Designing a nanobody against a Bacillota effector-binding domain

A site that mixes hydrophobic and charged side chains poses two chemical problems at once. The binder has to cover the nonpolar surface closely, and it has to supply partners for the polar groups it takes out of water. The target here, an effector-binding domain-containing protein from Bacillota, presented such a site to a 122-residue nanobody.

Target sequence: MNYQCKIIDEKVTHHVLVIKRTTTIKEMPKVLSECYSRIKGYLNGINEIPVGAPFVAFHNNDVEKLEIEVGMTVRKKIKGHKDIMARDIPGGKKVSCVHVGTYEEIEPNHDTIRRWMEEHNYKPKGVSYEFYVDDPLETVEGEIQTKVVFPLEQEVQ

Starting nanobody: QVQLVESGGGLVQPGGSLRLSCAASGFFFELYTMGWYRQAPGKQRELVARFTPSGSTNYADSVKGRFTISGDNAKNTVYLQMNSLKPEDTAVYYCNAFFRVSPLFGVPVEYWGQGTQVTVSS

Predicted starting complex, target first:
């Protein structure tokens, strides 16, 4: 399946809870499961629920030493607890891409998003977000999707 | 440890009903697309139904209107309600969990159950 990318200008700031981790791509399924379970358990313990899709913020692209934040969005600011940290994801201009289908289908196109941004002269900030969403309004029934978001640098005169 | 444990299979008359269950553990259930596949003797394994994290469903044409997939996040369990069963529905039914960690960096993760036999008697 293909990536479909667009420019968005988000008007709102999102409140999130995150856990920072250093991991390999191979270990990510276990790391994600552990971190999401902990964040959900914390929220349940204070009678709160997450909103929207769970996500990962990637601060680099070294698959043997990924620097990530595993996170969930919350409706309001919520105080952190131990290594569960509260922060905001600011609004502003972002490249938002939706990937639909199995991962094997995209192997020849791993860098498609980066090439698309280069061709359109968009300059990402160096952090990317992956939201594990399934938006029934934008996908074929029964297919999974991942939304990848690249916040853009502000324009400099 | 990741486990997918199917139950609810058995012998049933044509026109009957069965409900399969798949209890999942060892992963964050809400991230995974859950599915049921089946394999009849001498045939390739085929998709029966999928249930995505958002609650969207997908069915093979041969089972539409007869089978219903559903999930219970509180119990980490996915179900397959099978109505109006036919002899051609006879197969081993497998639970599947699928998650794509990152389309930019990683390969998808799949887990399979041991399977449960469904036999629709002649």
């Amino acid at each position: 399946m293909n990536y479909q990318c667009k420019i968005i200008d988000e008007k709102v700031t999102h409140h999130v809870l995150v856990i920072k981790r250093t991991t390999t791509i191979k270990e990510m399924p276990k790391v994600l499961s552990e971190c999401y379970s902990r964040i959900k358990g914390y929220l349940n313990g204070i009678n709160e629920i997450p909103v929207g899709a769970p996500f990962v913020a990637f601060h680099n692209n070294d698959v043997e030493k990924l620097e990530i934040e595993v996170g969930m969005t919350v409706r309001k600011k919520i105080k952190g607890h131990k290594d569960i940290m509260a922060r905001d994801i600011p609004g502003g201009k972002k490249v938002s891409c939706v990937h639909v289908g199995t991962y094997e289908e995209i192997e020849p196109n791993h860098d498609t998003i980066r090439r698309w941004m280069e061709e359109h002269n968009y300059k990402p900030k160096g952090v990317s977000y992956e939201f594990y969403v399934d938006d029934p309004l934008e996908t074929v029934e029964g297919e999974i999707q991942t939304k990848v978001v690249f916040p853009l640098e502000q324009e400099v005169q | 440890q990741v486990q997918l444990v199917e139950s609810g299979g058995g012998l049933v008359q044509p026109g009957g009903s069965l409900r399969l269950s798949c209890a999942a553990s060892g992963f964050f259930f809400e991230l995974y697309t859950m599915g049921w596949y089946r394999q009849a003797p001498g045939k390739q394994r085929e998709l029966v139904a999928r249930f995505t994290p958002s609650g969207s469903t997908n069915y093979a044409d041969s089972v539409k209107g007869r089978f219903t997939i559903s999930g219970d996040n509180a119990k980490n369990t996915v179900y397959l309600q099978m109505n109006s069963l036919k002899p051609e529905d006879t197969a081993v039914y497998y639970c599947n969990a699928f998650f794509r960690v990152s389309p930019l960096f990683g390969v998808p993760v799949e887990y399979w159950g041991q399977g449960t036999q469904v036999t629709v008697s002649s």

All structures and binding effects described here were predicted by computation, and none was measured in a laboratory. Residues are numbered sequentially along each chain, without an antibody numbering scheme.

At the start, the binder's CDR1 loop set F28 and L31 against target Y36 and paired E30 with target K40. CDR2 hydrogen-bonded to target D134, while CDR3 spread across a surface that included target I25, P29, E130 and Y132. Each new design was made from the best one so far, called the working design, and compared with it.

1. Due to R100H, the predicted interaction was reinforced. In CDR3, the arginine had hydrogen-bonded to target H99 and rested against target Y103, whereas the histidine lay against target I106. A compact, largely uncharged ring may have suited that nonpolar neighbour, although the contacts did not show why this outweighed the lost hydrogen bond. This became the working design.

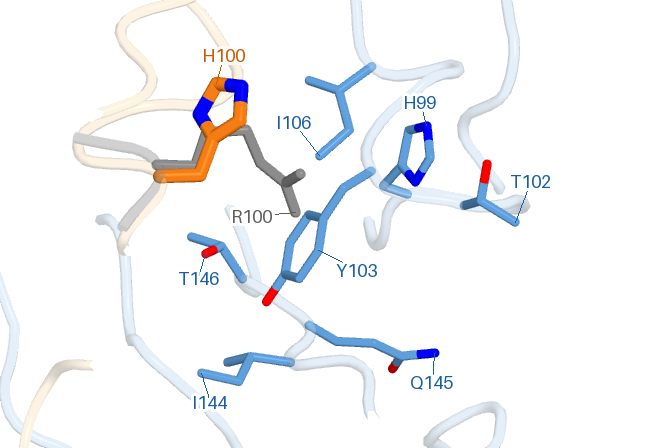
R100H near target H99, Y103 and I106, with the old side chain gray, the new one orange and target residues blue. These views use one predicted model apiece and draw its polar contacts as dashes; a bond that most other predictions lack is treated as absent in the text.

2. Y111L appeared to impair predicted binding severely. The tyrosine, at the end of CDR3, had only grazed target P29, and the leucine made no steady contact. Elsewhere, binder L104 and F105 gained contacts with target Y3 and H110, respectively, so the interface did not explain the loss. The aromatic ring may have supported the loop's own shape. Y111 was kept.

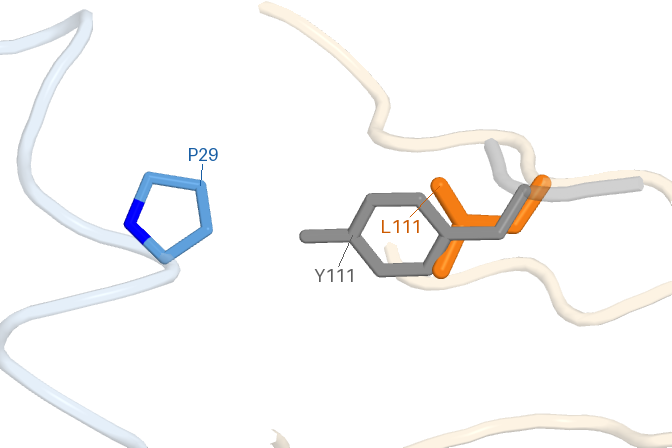
Y111L, shown with target P29.

3. What E30Y, H100P, S102D and L104H did to modelled binding was weaken it greatly. The original residues had supplied a salt bridge to target K40, packing against I106, a hydrogen bond to E130 and packing against H110 and V148, respectively. The variant could not be placed reliably and was discarded. An aspartate beside target E130 could have caused charge repulsion, but any of the four changes might have contributed.

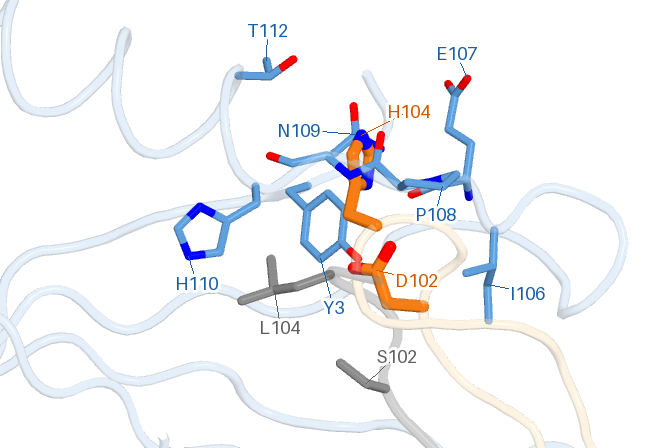
L104H and S102D, overlaid on the earlier design's pose near target Y3, N109 and H110.

4. Under the L31G and H100Y variant, interaction with the target was predicted to be strongly disfavoured. Binder L31 had nestled among target Y36, P54 and Y132, and binder H100 had touched target I106. No dependable arrangement of the complex emerged. Glycine removes a hydrophobic side chain and loosens the backbone, a plausible cost that could not be separated from the tyrosine's effect. Neither was retained.

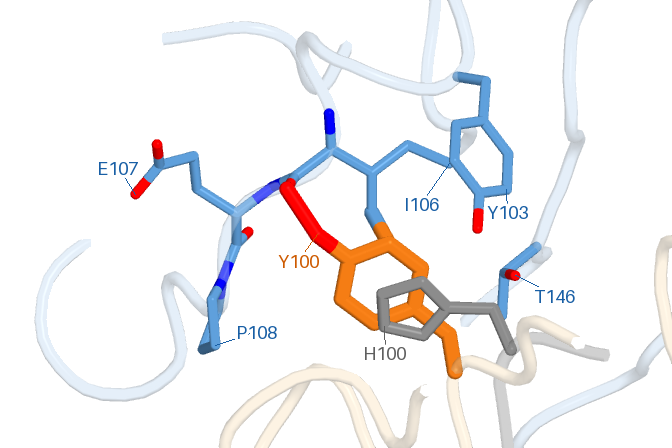
H100Y near target Y103, I106 and T146.

5. Swapping in F27Y and R50L left the nanobody a much weaker predicted binder. F27 in CDR1 had only brushed target S33, and R50 in CDR2 had only brushed target G142, yet the variant had no well-defined position on the target. Such light contacts did not account for the result, and either residue may have had a structural role within the nanobody. The working design stood.

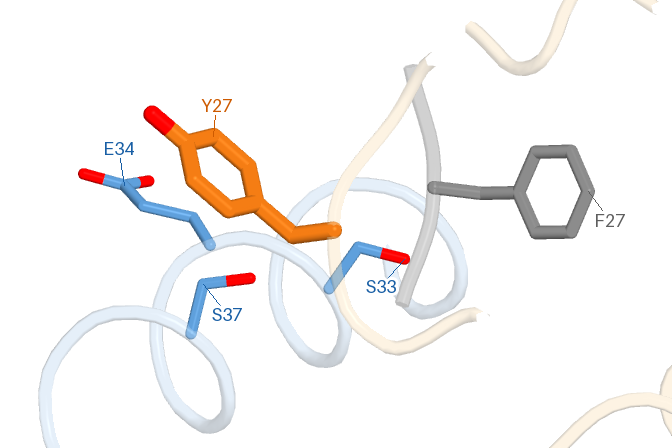
F27Y, overlaid on the earlier design's pose beside target S33, E34 and S37.

6. Due to E30D, T52Q, F99M and V109I, the computed interaction was badly undermined. Binder E30 had paired with target K40, and T52 had hydrogen-bonded to target D134. In CDR3, F99 had lain against target L32 and Y132, and V109 against target P29. The variant's placement was too uncertain to interpret, and it was dropped. Each substitution roughly preserved chemical character, which suggested that length or shape mattered somewhere in this set.

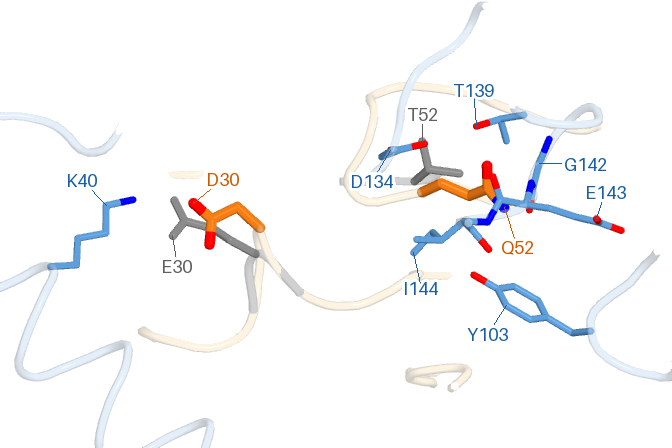
T52Q and E30D, overlaid on the earlier design's pose with target K40, D134 and G142.

7. P53N, F105Y, G106S and Y111N appeared to impair modelled binding sharply. In CDR2, residue 53 exchanged packing against target I144 for glancing contacts, and neighbouring T52 lost its hydrogen bond to target D134. Binder Y105 still met target I25, F58 and V63 but no longer N61 or L66, perhaps because its hydroxyl fitted poorly. Binder residue 106 still grazed target P108, while 111 lost its light touch on target P29. No single cause was isolated, and all four were rejected.

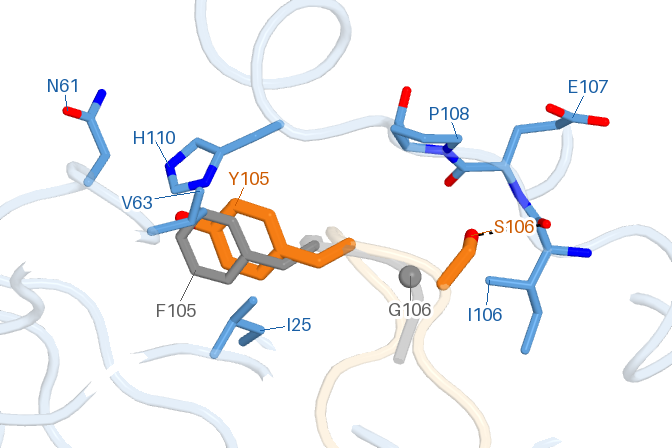
F105Y and G106S near target I25, N61, V63 and P108.

8. With R50Y, F98A, P103T and V107T, interaction was expected to be heavily disfavoured. In CDR3, residue 98 lost target Y103, residue 103 lost target Y3 and T146, and residue 107 left target I25, merely skimming P29. In CDR2, Y50 found no steady partner, and T52 and S54 lost their hydrogen bonds to target D134. Losses in both loops suggested that the binder had shifted as a whole. Nothing was carried forward.

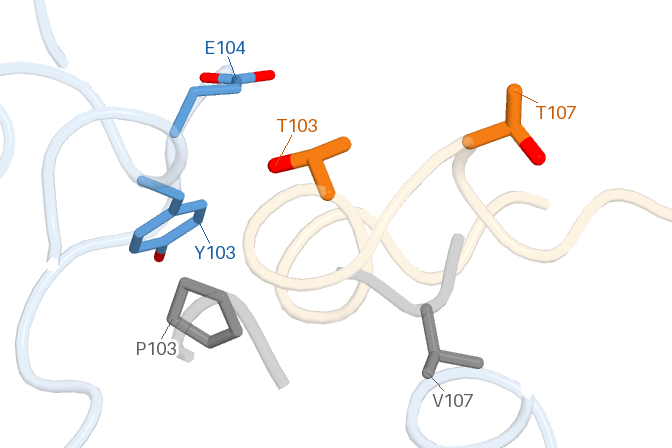
P103T and V107T near target Y103 and E104, with the old binder overlaid on the new pose.

9. Swapping in S54R, S56R, P103Y and L104I gave an about equally good predicted binder. Binder R54 traded the serine's hydrogen bonds with target D134 for one to the backbone of target G52, and R56 reached target D134 and P136. The new tyrosine kept target T146 and exchanged Y3 for H99 and I106, while the isoleucine preserved packing against target H110 and V148. Both of these CDR3 residues gained backbone hydrogen bonds to target E130. Gains and losses may have cancelled, and the working design was unchanged.

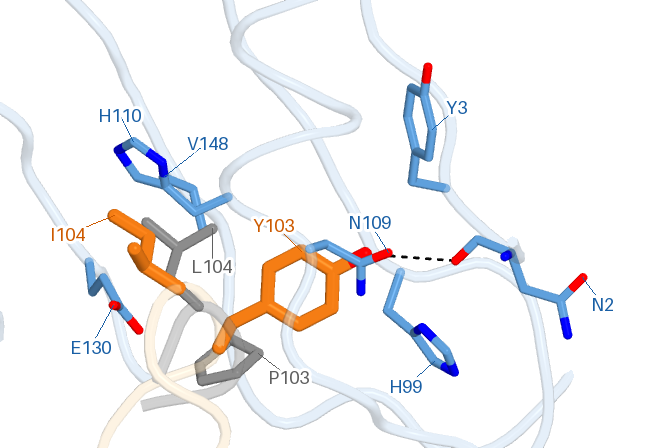
P103Y and L104I among target Y3, H99, H110, E130 and V148.

10. What E30G and F98L did to predicted binding was weaken it greatly. Glycine removed the CDR1 salt bridge to target K40. Binder L98 still touched target Y103, as the phenylalanine had, and binder L104 gained a backbone hydrogen bond to target E130. The missing charge pair was the most visible explanation, though losing the aromatic ring could also have mattered. Both substitutions were set aside.

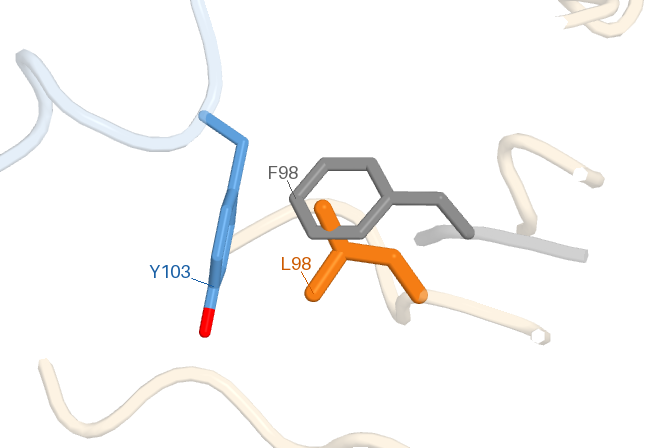
F98L beside target Y103.

11. Due to N58K and V107L, the modelled interaction was reinforced. In CDR2, the asparagine had simply rested against target E141, whereas the positively charged lysine added a salt bridge. Binder R50 also gained a hydrogen bond to that glutamate's backbone. In CDR3, the longer leucine kept target I25 and reached P29 as well. Charge pairing, broader hydrophobic contact or both could have helped, and the pair entered the working design.

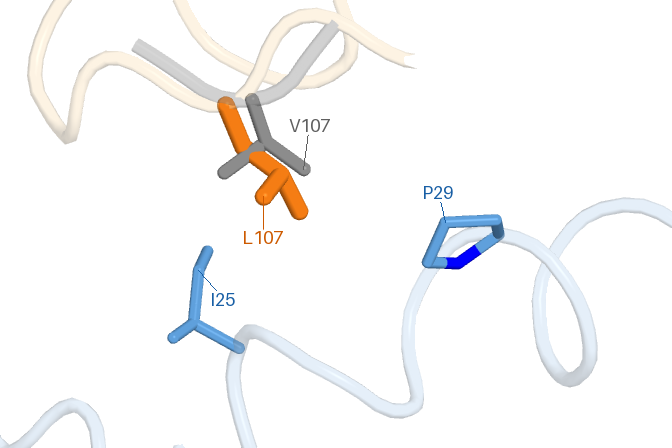
V107L beside target I25 and P29.

12. V101Y appeared to impair computed binding severely. The CDR3 valine had lain against target M28 and P29, with a backbone hydrogen bond to target Y132. The tyrosine lost all of these and met target P54 instead. Binder L31 also lost target Y132, and S102 lost its hydrogen bond to target E130. In this version of the loop, the larger ring apparently could not fit without displacing the binder. Valine stayed.

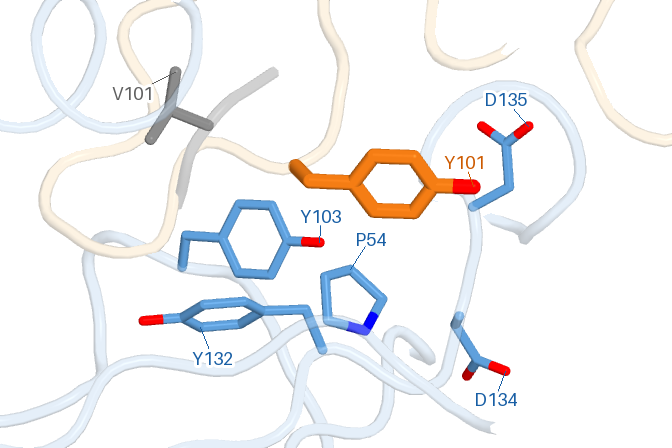
V101Y near target P54, Y132 and D134, with the old binder overlaid on the new pose.

13. What K58N and P103A did to predicted binding was leave it about as it was. Binder residue 58 lost its salt bridge to target E141, R50 lost its polar links to target E141 and E143, and T52 lost target G142. Binder A103 gave up target Y3 but kept T146 and formed backbone hydrogen bonds to target N109 and E130. Unlike proline, alanine has a backbone NH to donate, so gains in CDR3 may have offset losses in CDR2. The working design kept K58 and P103.

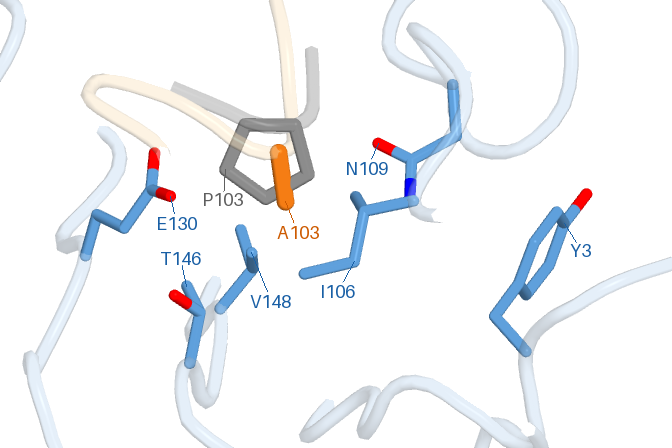
P103A among target Y3, N109, E130 and T146.

14. Under the H100R, V101Y, P103A and P108S variant, interaction was predicted to be favoured. The restored arginine exchanged contact with target I106 for hydrogen bonds to the backbones of target T102 and E105. This time binder Y101 kept the valine's contacts and added both packing against target I25 and a hydrogen bond to its backbone. Binder A103 again bonded to target N109 and E130, and L104 gained a backbone bond to target N109. Binder S108 only grazed target I106, where proline had had no steady partner, and CDR2 lost a few contacts. Removing two prolines may have let the loop accommodate the tyrosine, although no design isolated that effect. All four were adopted.

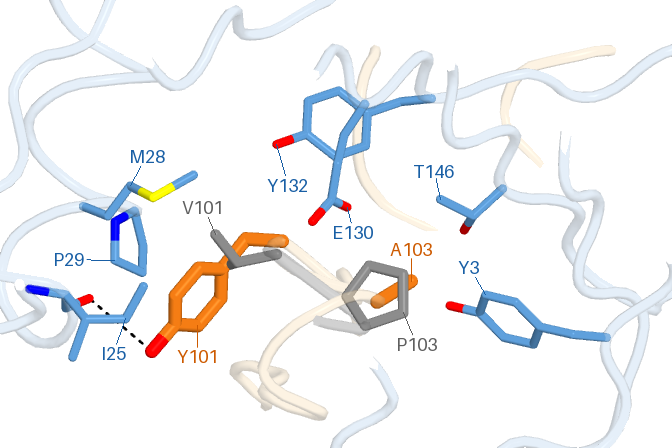
V101Y and P103A with target I25, M28, P29, E130, Y132 and T146.

15. Swapping in Y32D, S54G, Y101I and L104N left a far weaker predicted binder, with no trustworthy placement. Binder Y32 and S54 had made only marginal contacts, but Y101 had engaged target I25, M28, P29 and Y132, and L104 had sat among target H110, E130, V148 and F150. Isoleucine lacks tyrosine's reach and hydroxyl, and asparagine is a poor match for valine and phenylalanine neighbours, so the two CDR3 changes were the likelier causes. None was kept.

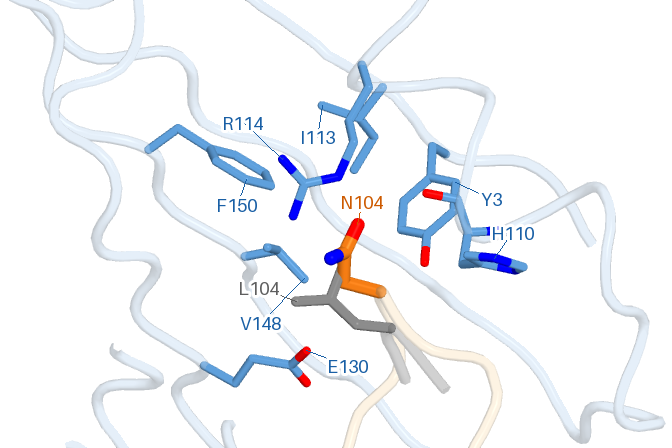
L104N among target H110, E130, V148 and F150.

The best design overall was design 14, which was predicted to bind far better than the starting nanobody and had a confidently modelled interface. It carried N58K, V101Y, P103A, V107L and P108S, with position 100 returned to arginine.

Final nanobody: QVQLVESGGGLVQPGGSLRLSCAASGFFFELYTMGWYRQAPGKQRELVARFTPSGSTKYADSVKGRFTISGDNAKNTVYLQMNSLKPEDTAVYYCNAFFRYSALFGLSVEYWGQGTQVTVSS

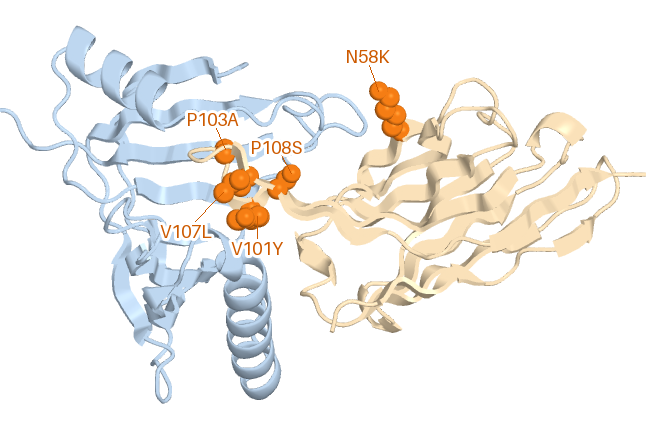
The final complex, with the target pale blue, the binder pale orange and side chains that differ from the start as orange spheres.

For this target, the predictions favoured a CDR3 that combined hydrophobic side chains with backbone hydrogen bonds. Aromatic F98, F99 and F105 covered target Y103, Y132 and the patch around F58, respectively. Leucines at binder positions 104 and 107 met target V148 and I25, and the binder stretch from S102 to L104 supplied hydrogen bonds to target E130 and N109. Tyrosine at binder position 101 was favoured only alongside R100, A103 and S108, and was strongly disfavoured when introduced alone.

Outside CDR3, the best design retained hydrophobic F28 and L31 against target Y36, a glutamate at position 30 opposite target K40, and R50 opposite target E143. The case for binder K58 was less certain, since its salt bridge was absent from the final interface. The predictions disfavoured leucine in place of binder Y111, despite that residue's slight contact. They also disfavoured designs that replaced binder E30, shrank L31 or F98, or put a polar side chain at 104, although each of those changes was seen only in combination with others.